# Reading the interface of a minibinder for YigI

The target is the medium/long-chain acyl-CoA thioesterase YigI from Acidobacteriota: MIEEKTIEREISEAQKKRAADSMRKNPFAKLIGMKLIDLKPAEATVQIEMRDELRQPHGILHGGVTATLIDTAMAYAVITCLTEAEKASTVDLTVHYLRPHSEGAFSCTAKIVRAGKRILTVSADVFNEQGKLFATAISTYMKL

The starting design is an 89-residue minibinder: GIIEALKNSNPEEAEKIVRKVTGGNFEKTKALYKAFLDRLEEVAGDDDSDADIALIQKIADLVKEAKVKKIIAENDDFTEEQEKELNQQ

Predicted structure:
């Protein structure tokens, strides 16, 4: 259970900027083209624009890119529930690919389902610009 | 109770217990998983045994399964998408 004192009810504009800058400076995030578009307590939204480099051989979004988007969004959501001294690692990540997609932006919103003393559960959903669900995931994180 | 039975089980036993108690319902399975995790963290010690990790992973899989089943049941067009996915993977 997270203490009220350790969870801010809102994320400051400075905190949002630092997180967005962190993602922008990450070489992997730059390679994939991921952008942090919203950060709230226990919640993060990361977006990616379709481009040809992200397609699998038959032209739809590569499933690995979807998983990367999910993993990244989850990590940012988890960070909002950690103190500066705390670190956490992913125990598992399972992605269900519900619909193929080939056009436009995709956004993943990750939400903390439970943040305990050592164990966090994170859920994520991937949507297009019209709000249609393309993938869903749940993951467990453990503090080190 | 149910939570203690889960803690003292293995992944196969836990799956049976969770399915029986929740009927595969997403909200019930998620709530049971949260209660299970709460109980795990109440026990003394910070060590995560291999047995506990295996239970966490199994029950998390059941939560995910229940989530997907709920999504598919609530949307007519997912039946067709599910068939396409199976044939293309």
């Amino acid at each position: 259970m997270i203490e009220e004192k350790t969870i801010e009810r809102e994320i400051s504009e400075a905190q949002k900027k630092r997180a967005a800058d962190s993602m922008r400076k990450n070489p992997f995030a730059k390679l994939i083209g991921m952008k942090l578009i919203d950060l709230k307590p226990a919640e993060a939204t990361v977006q990616i624009e379709m481009r040809d480099e992200l397609r699998q051989p038959h032209g739809i979004l590569h499933g690995g890119v979807t998983a990367t988007l999910i993993d990244t969004a989850m990590a940012y959501a988890v960070i909002t529930c950690l103190t500066e001294a705390e670190k956490a690692s992913t125990v598992d990540l399972t992605v269900h690919y519900l619909r193929p997609h080939s056009e436009g932006a995709f956004s993943c919103t990750a939400k903390i389902v439970r943040a305990g003393k050592r164990i966090l559960t994170v859920s994520a959903d991937v949507f297009n610009e019209q709000g249609k669900l393309f993938a869903t995931a749940i993951s467990t994180y453990m503090k080190l | 109770g149910i939570i203690e039975a889960l803690k003292n089980s293995n992944p196969e036993e836990a799956e049976k217990i969770v399915r029986k108690v929740t009927g595969g319902n997403f909200e019930k399975t998620k709530a049971l998983y949260k209660a299970f995790l709460d109980r795990l963290e109440e026990v003394a010690g910070d060590d995560d045994s291999d047995a506990d990790i295996a239970l966490i992973q199994k029950i998390a899989d059941l939560v995910k399964e229940a989530k997907v089943k709920k999504i598919i049941a609530e949307n007519d067009d997912f039946t067709e998408e599910q068939e396409k996915e199976l044939n293309q993977q």

The site spans several target strands, carrying T94, H96, R114, I119 and I138, and neighboring loops, carrying R99, K117 and R118. The binder faces it mainly with helices 3 and 4 and the loop after each.

All structures and binding outcomes here are computed predictions, not measurements. Each variant mutates the working design, meaning the best binder so far, and is compared with it.

## Helix 3 and the binder's loops

Q: Does the L37K, D38N, D46N variant outperform the starting design?

A: No, its predicted binding is far worse. In the starting binder, L37 rests against target R114 and I119, D38 forms a salt bridge with R114, and loop residue D46 touches target R118. The variant cannot be placed reliably. Removing two acids and adding a lysine near arginines is plausibly unfavorable, but no single mutation can be blamed.

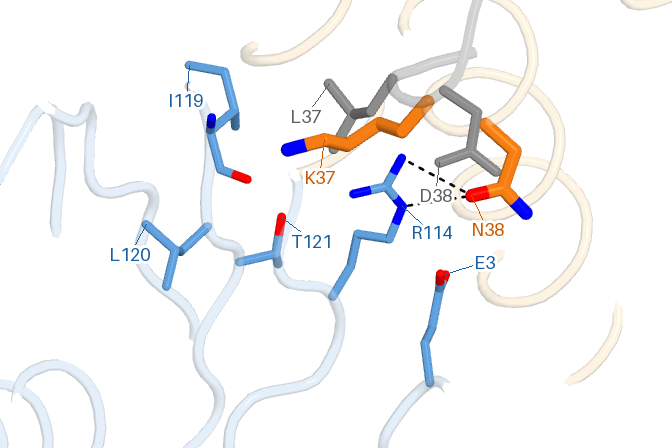
L37K and D38N near target R114 and I119, with old side chains gray, new ones orange and target residues blue. Here and below, any dashes link polar atoms that lie close in one sampled model; the text follows the consensus of the predictions, so the two can differ.

Q: Is E41H an upgrade over the working design?

A: No, it is a predicted downgrade. E41, on helix 3, pairs with target R114 and hydrogen bonds to the target backbone at K117, R118 and I119. Histidine probably cannot reproduce this carboxylate network, although its own contacts are uncertain.

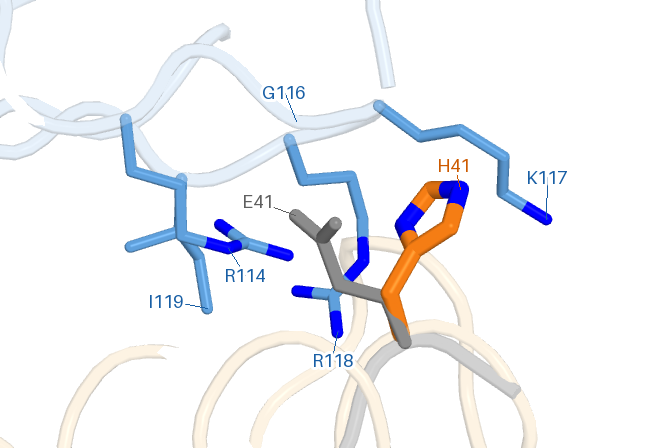
E41H laid onto the earlier design's pose, beside target R114 and G116 through I119.

Q: Is L40E better, worse or the same for binding?

A: About the same, by prediction. L40, on helix 3, only grazes target I119, and glutamate finds no lasting partner, suggesting a peripheral position. The working design keeps L40.

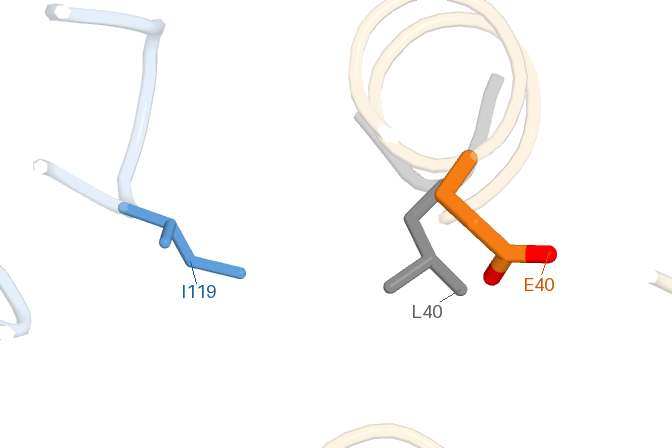
L40E beside target I119.

Q: Does D77E outperform the working design?

A: No, it is predicted to underperform. D77, in the loop after helix 4, forms salt bridges with target R99 and K132. Glutamate keeps the charge but adds a carbon, so reach may matter here, though there is no dependable pose to confirm it.

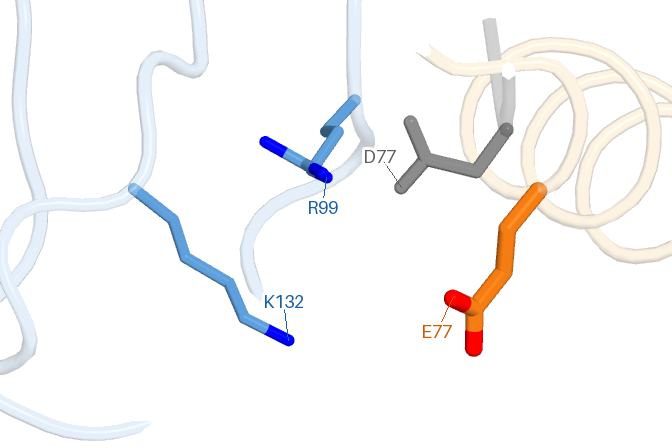
D77E with target R99 and K132.

Q: Is L37E an upgrade?

A: No, modelled binding is worse, and the pose is uncertain. L37 makes a backbone hydrogen bond to target R114 and lies against both that residue and target I119. An acid might seem to suit the arginine, but this spot appears to need a nonpolar side chain.

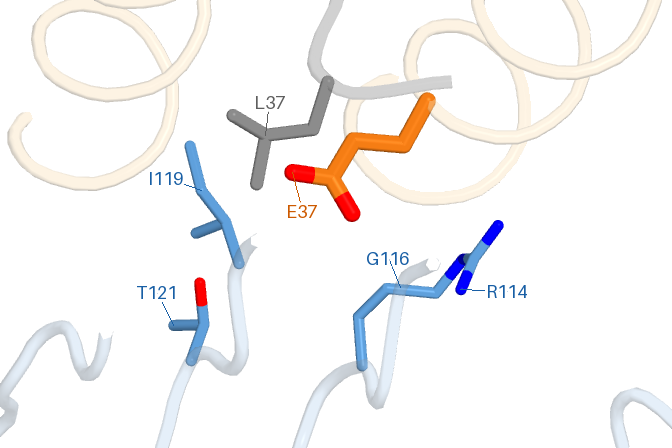
L37E among target R114, G116, I119 and T121.

Q: Is the D38H, L40A, V68A variant better, worse or the same?

A: Far worse, in the prediction. It removes the acid that pairs with target R114, trims the peripheral L40, and shrinks the helix 4 valine that touches target H96. No trustworthy pose emerges, and the three effects cannot be separated.

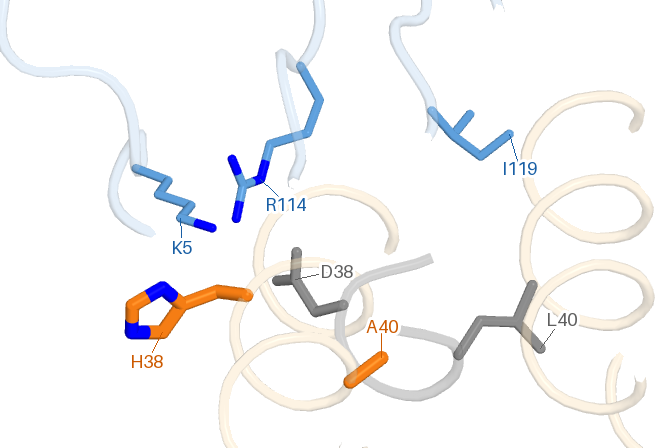
D38H and L40A with target K5, R114 and I119.

Q: Does K34L outperform the working design?

A: Yes, it is predicted to bind better, and it becomes the working design. On helix 3, both lysine and leucine contact target V113 and R114. Leucine may help by keeping that packing while removing a positive charge beside the arginine. The gain comes despite lost contacts elsewhere, including binder K67's hydrogen bond to target S123.

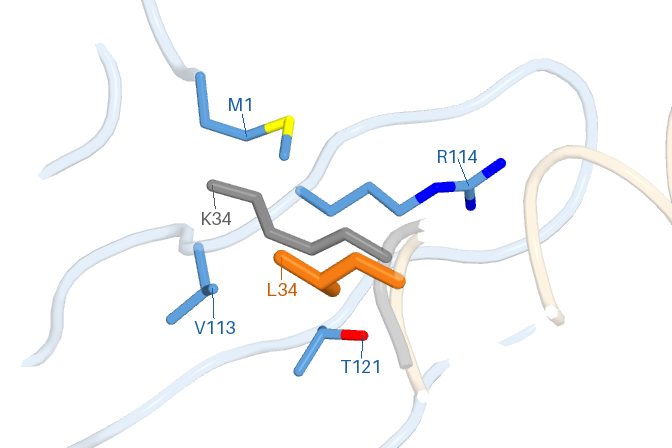
K34L beside target V113 and R114.

Q: Is F78S an upgrade?

A: No, it is a computed downgrade. The binder's loop residue F78 leans on target L98 and R99, whereas serine makes no persistent contact, probably because it is too small to cover that surface.

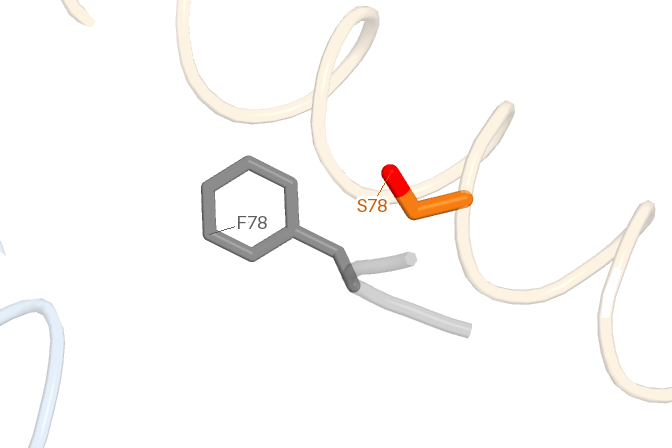
F78S, with the old binder laid onto the new pose and no target residue close enough to draw.

Q: Does E41L leave binding better, worse or the same?

A: Far worse, as modelled, with no reliable placement. Leucine can form neither the salt bridge to target R114 nor the side-chain hydrogen bonds to the target backbone at K117 through I119. Nonpolar bulk seems a poor substitute for them.

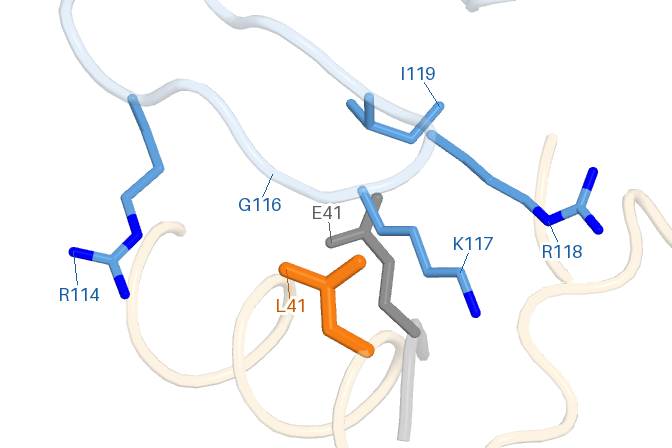
E41L with target R114 and G116 through I119.

## Helix 4 and its flanking loops

Q: Does K64L outperform the working design?

A: Yes, by a large predicted margin, and it is carried forward. In the working design, K64 on helix 4 touches only target T94. Leucine keeps that contact and adds target T136, A137 and I138. This uncharged patch of strand likely welcomes a side chain that can cover it without burying a charge.

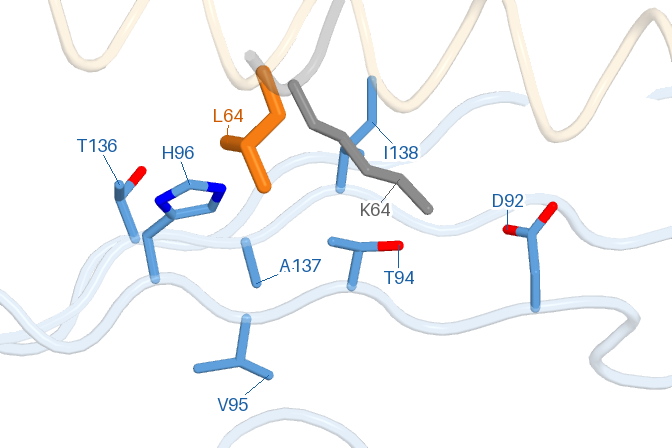
K64L facing target T94, H96, T136, A137 and I138.

Q: Is the G45N, D48N, L64S variant an upgrade?

A: No, it is expected to bind worse. Binder loop position 45 has little contact either way, while N48 reduces a salt bridge with target R118 to a hydrogen bond. S64 touches target T94 and hydrogen bonds to target H96, but loses the T136 to I138 patch. That loss fits the previous result, though it is not isolated here.

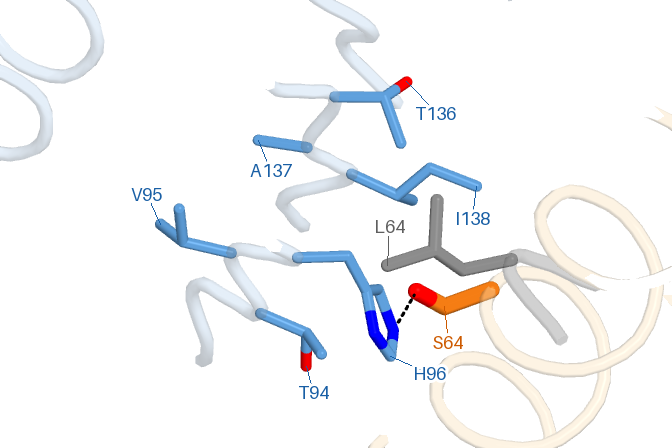
L64S near target T94, H96 and T136 through I138.

Q: Is the D48I, Q57L, F78I variant better, worse or the same?

A: Better, by prediction, and all three mutations join the working design. I48 gives up the salt bridge to target R118 but nestles against target R118, I119 and M142. On helix 4, L57 keeps glutamine's contact with target D92 and adds target V91 and T140. I78 retains target R99 but loses L98. Broader nonpolar packing may explain the gain, without any one mutation earning the credit.

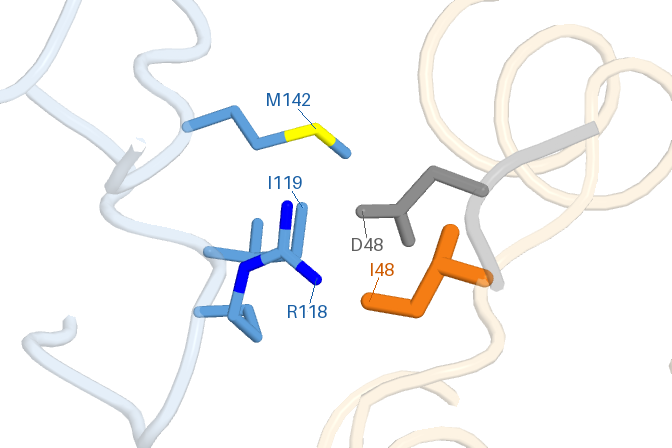
D48I against target R118, I119 and M142.

Q: Does L57R outperform the working design?

A: No, they are predicted to perform alike, so L57 stays. Arginine still touches target D92, loses target T140 and hydrogen bonds to the backbone of target V91. The polar contact may offset the lost packing.

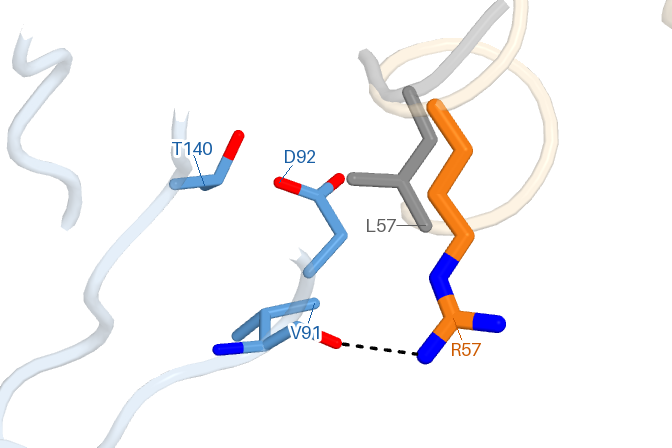
L57R with target V91, D92 and T140.

## Around the helices of the binding face

Q: Is L37W an upgrade?

A: No, it is a predicted downgrade. Tryptophan still contacts target R114 and I119, but the backbone hydrogen bond to R114 disappears. Binder E41 also loses its hydrogen bonds to the backbone of target R118 and I119, suggesting that the large ring disturbs its neighbor's fit.

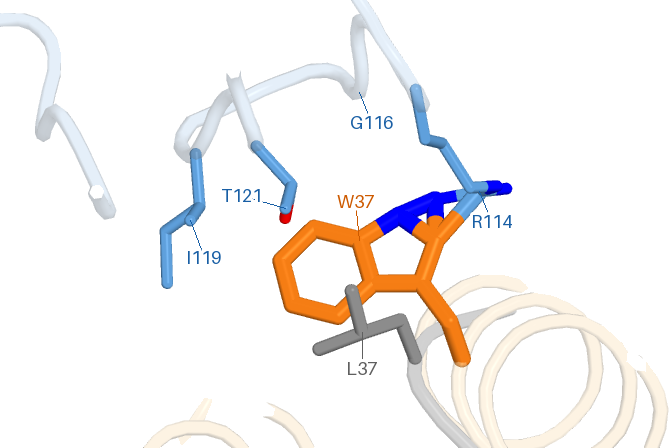
L37W among target R114, G116, I119 and T121.

Q: Is the L34D, E41M, I78Q variant better, worse or the same?

A: Far worse, computationally, and its pose is unresolved. Polar residues replace the nonpolar L34 and I78, which touch target R114 and R99 respectively, and methionine removes E41's carboxylate. Earlier variants make E41M a likely contributor, but the others may also cost something.

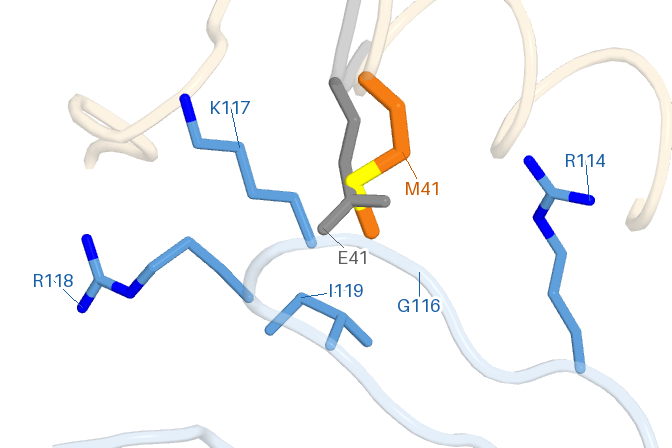
E41M beside target R114 and G116 through I119.

Q: Does the L32M, R39K, D50E variant outperform the working design?

A: No, predicted binding is about the same, and the mutations are not kept. Positions 32 and 39 on helix 3 and 50 on helix 4 have no sustained target contact before or after, which probably explains why these conservative swaps pass unnoticed.

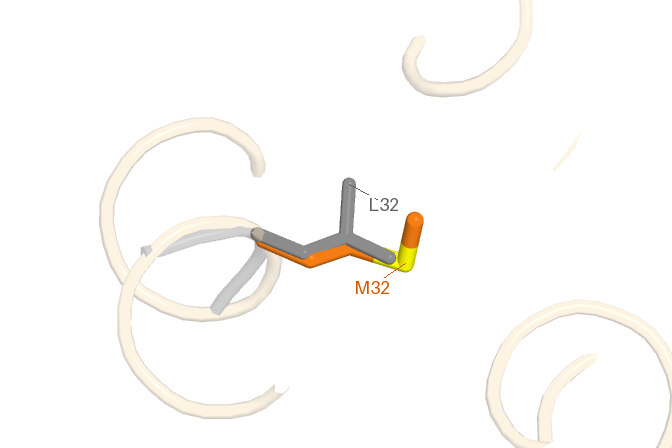
L32M, with no target residue close enough to draw.

Q: Is the A60N, D61S, E83V variant an upgrade?

A: No, it is a predicted sideways move and is left behind. On helix 4, N60 turns alanine's glancing contact into a hydrogen bond to the backbone of target I138. S61 removes a negative charge near target D92 but loses a hydrogen bond to target T94. On helix 5, V83 trades a hydrogen bond to target H96 for contact with target L98. These gains and losses may cancel.

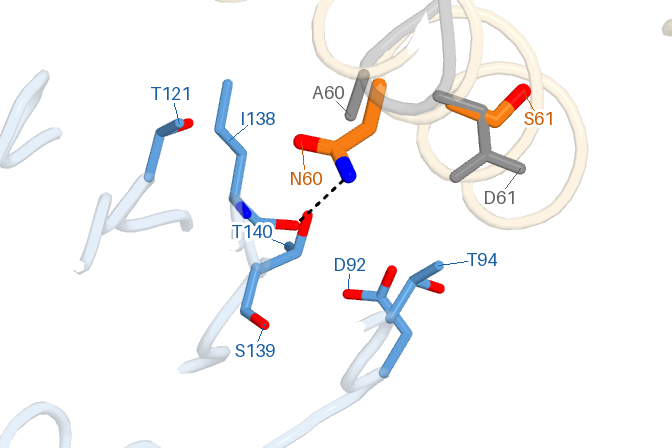
A60N and D61S near target D92, T94, I138 and T140.

Q: Is E41R better, worse or the same?

A: Far worse in predicted binding. Glutamate's salt bridge and backbone hydrogen bonds vanish, and arginine holds no target residue consistently. Binder L37 and I48 lose contacts too. A long, positive side chain is probably repelled by target R114 and ill suited to the adjoining backbone.

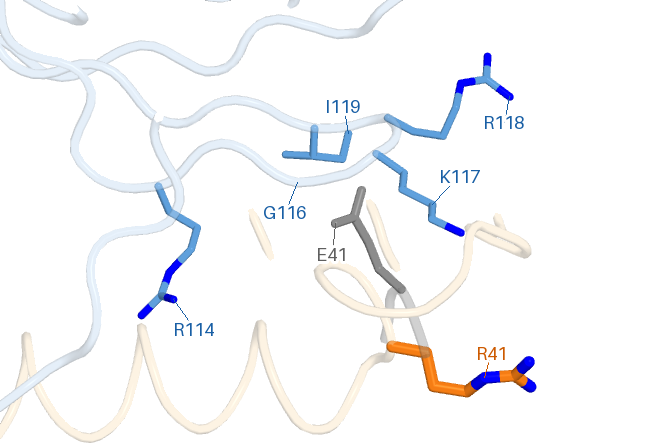
E41R with target R114 and G116 through I119.

## The whole interface

The best design carries K34L, D48I, Q57L, K64L and F78I, and is predicted to bind far better than the start, with a confidently modelled interface.

Its sequence is: GIIEALKNSNPEEAEKIVRKVTGGNFEKTKALYLAFLDRLEEVAGDDISDADIALILKIADLVLEAKVKKIIAENDDITEEQEKELNQQ

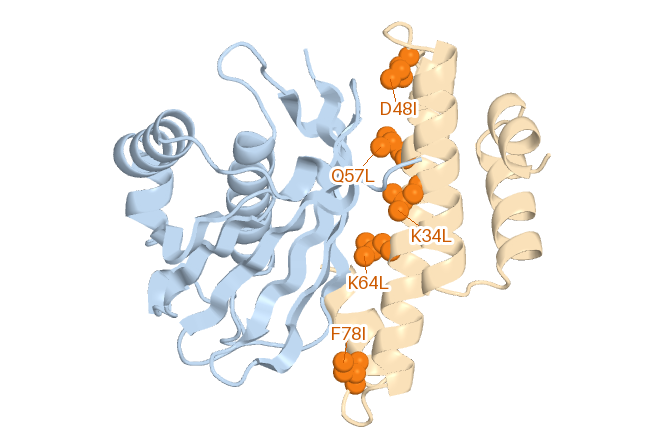
The final complex, with the target pale blue, the binder pale orange and side chains that differ from the start as orange spheres.

The predictions favor precisely placed acids on the binder. Keep E41 facing target R114 and the K117 to I119 backbone, and the short D77 beside target R99. D38 also pairs with target R114, although it is never tested alone.

They also favor moderately sized nonpolar side chains: leucine at 64 over target T94 and T136 to I138, and leucines at 34 and 37 beside target R114. Binder I48, L57 and I78 are favored as a set, with arginine tolerated at 57. The changes tried at binder positions 32, 39, 40 and 50 offer no predicted gain.

The predictions argue against replacing E41, lengthening D77, putting a charge or a large ring at 37, or shrinking 78 to serine.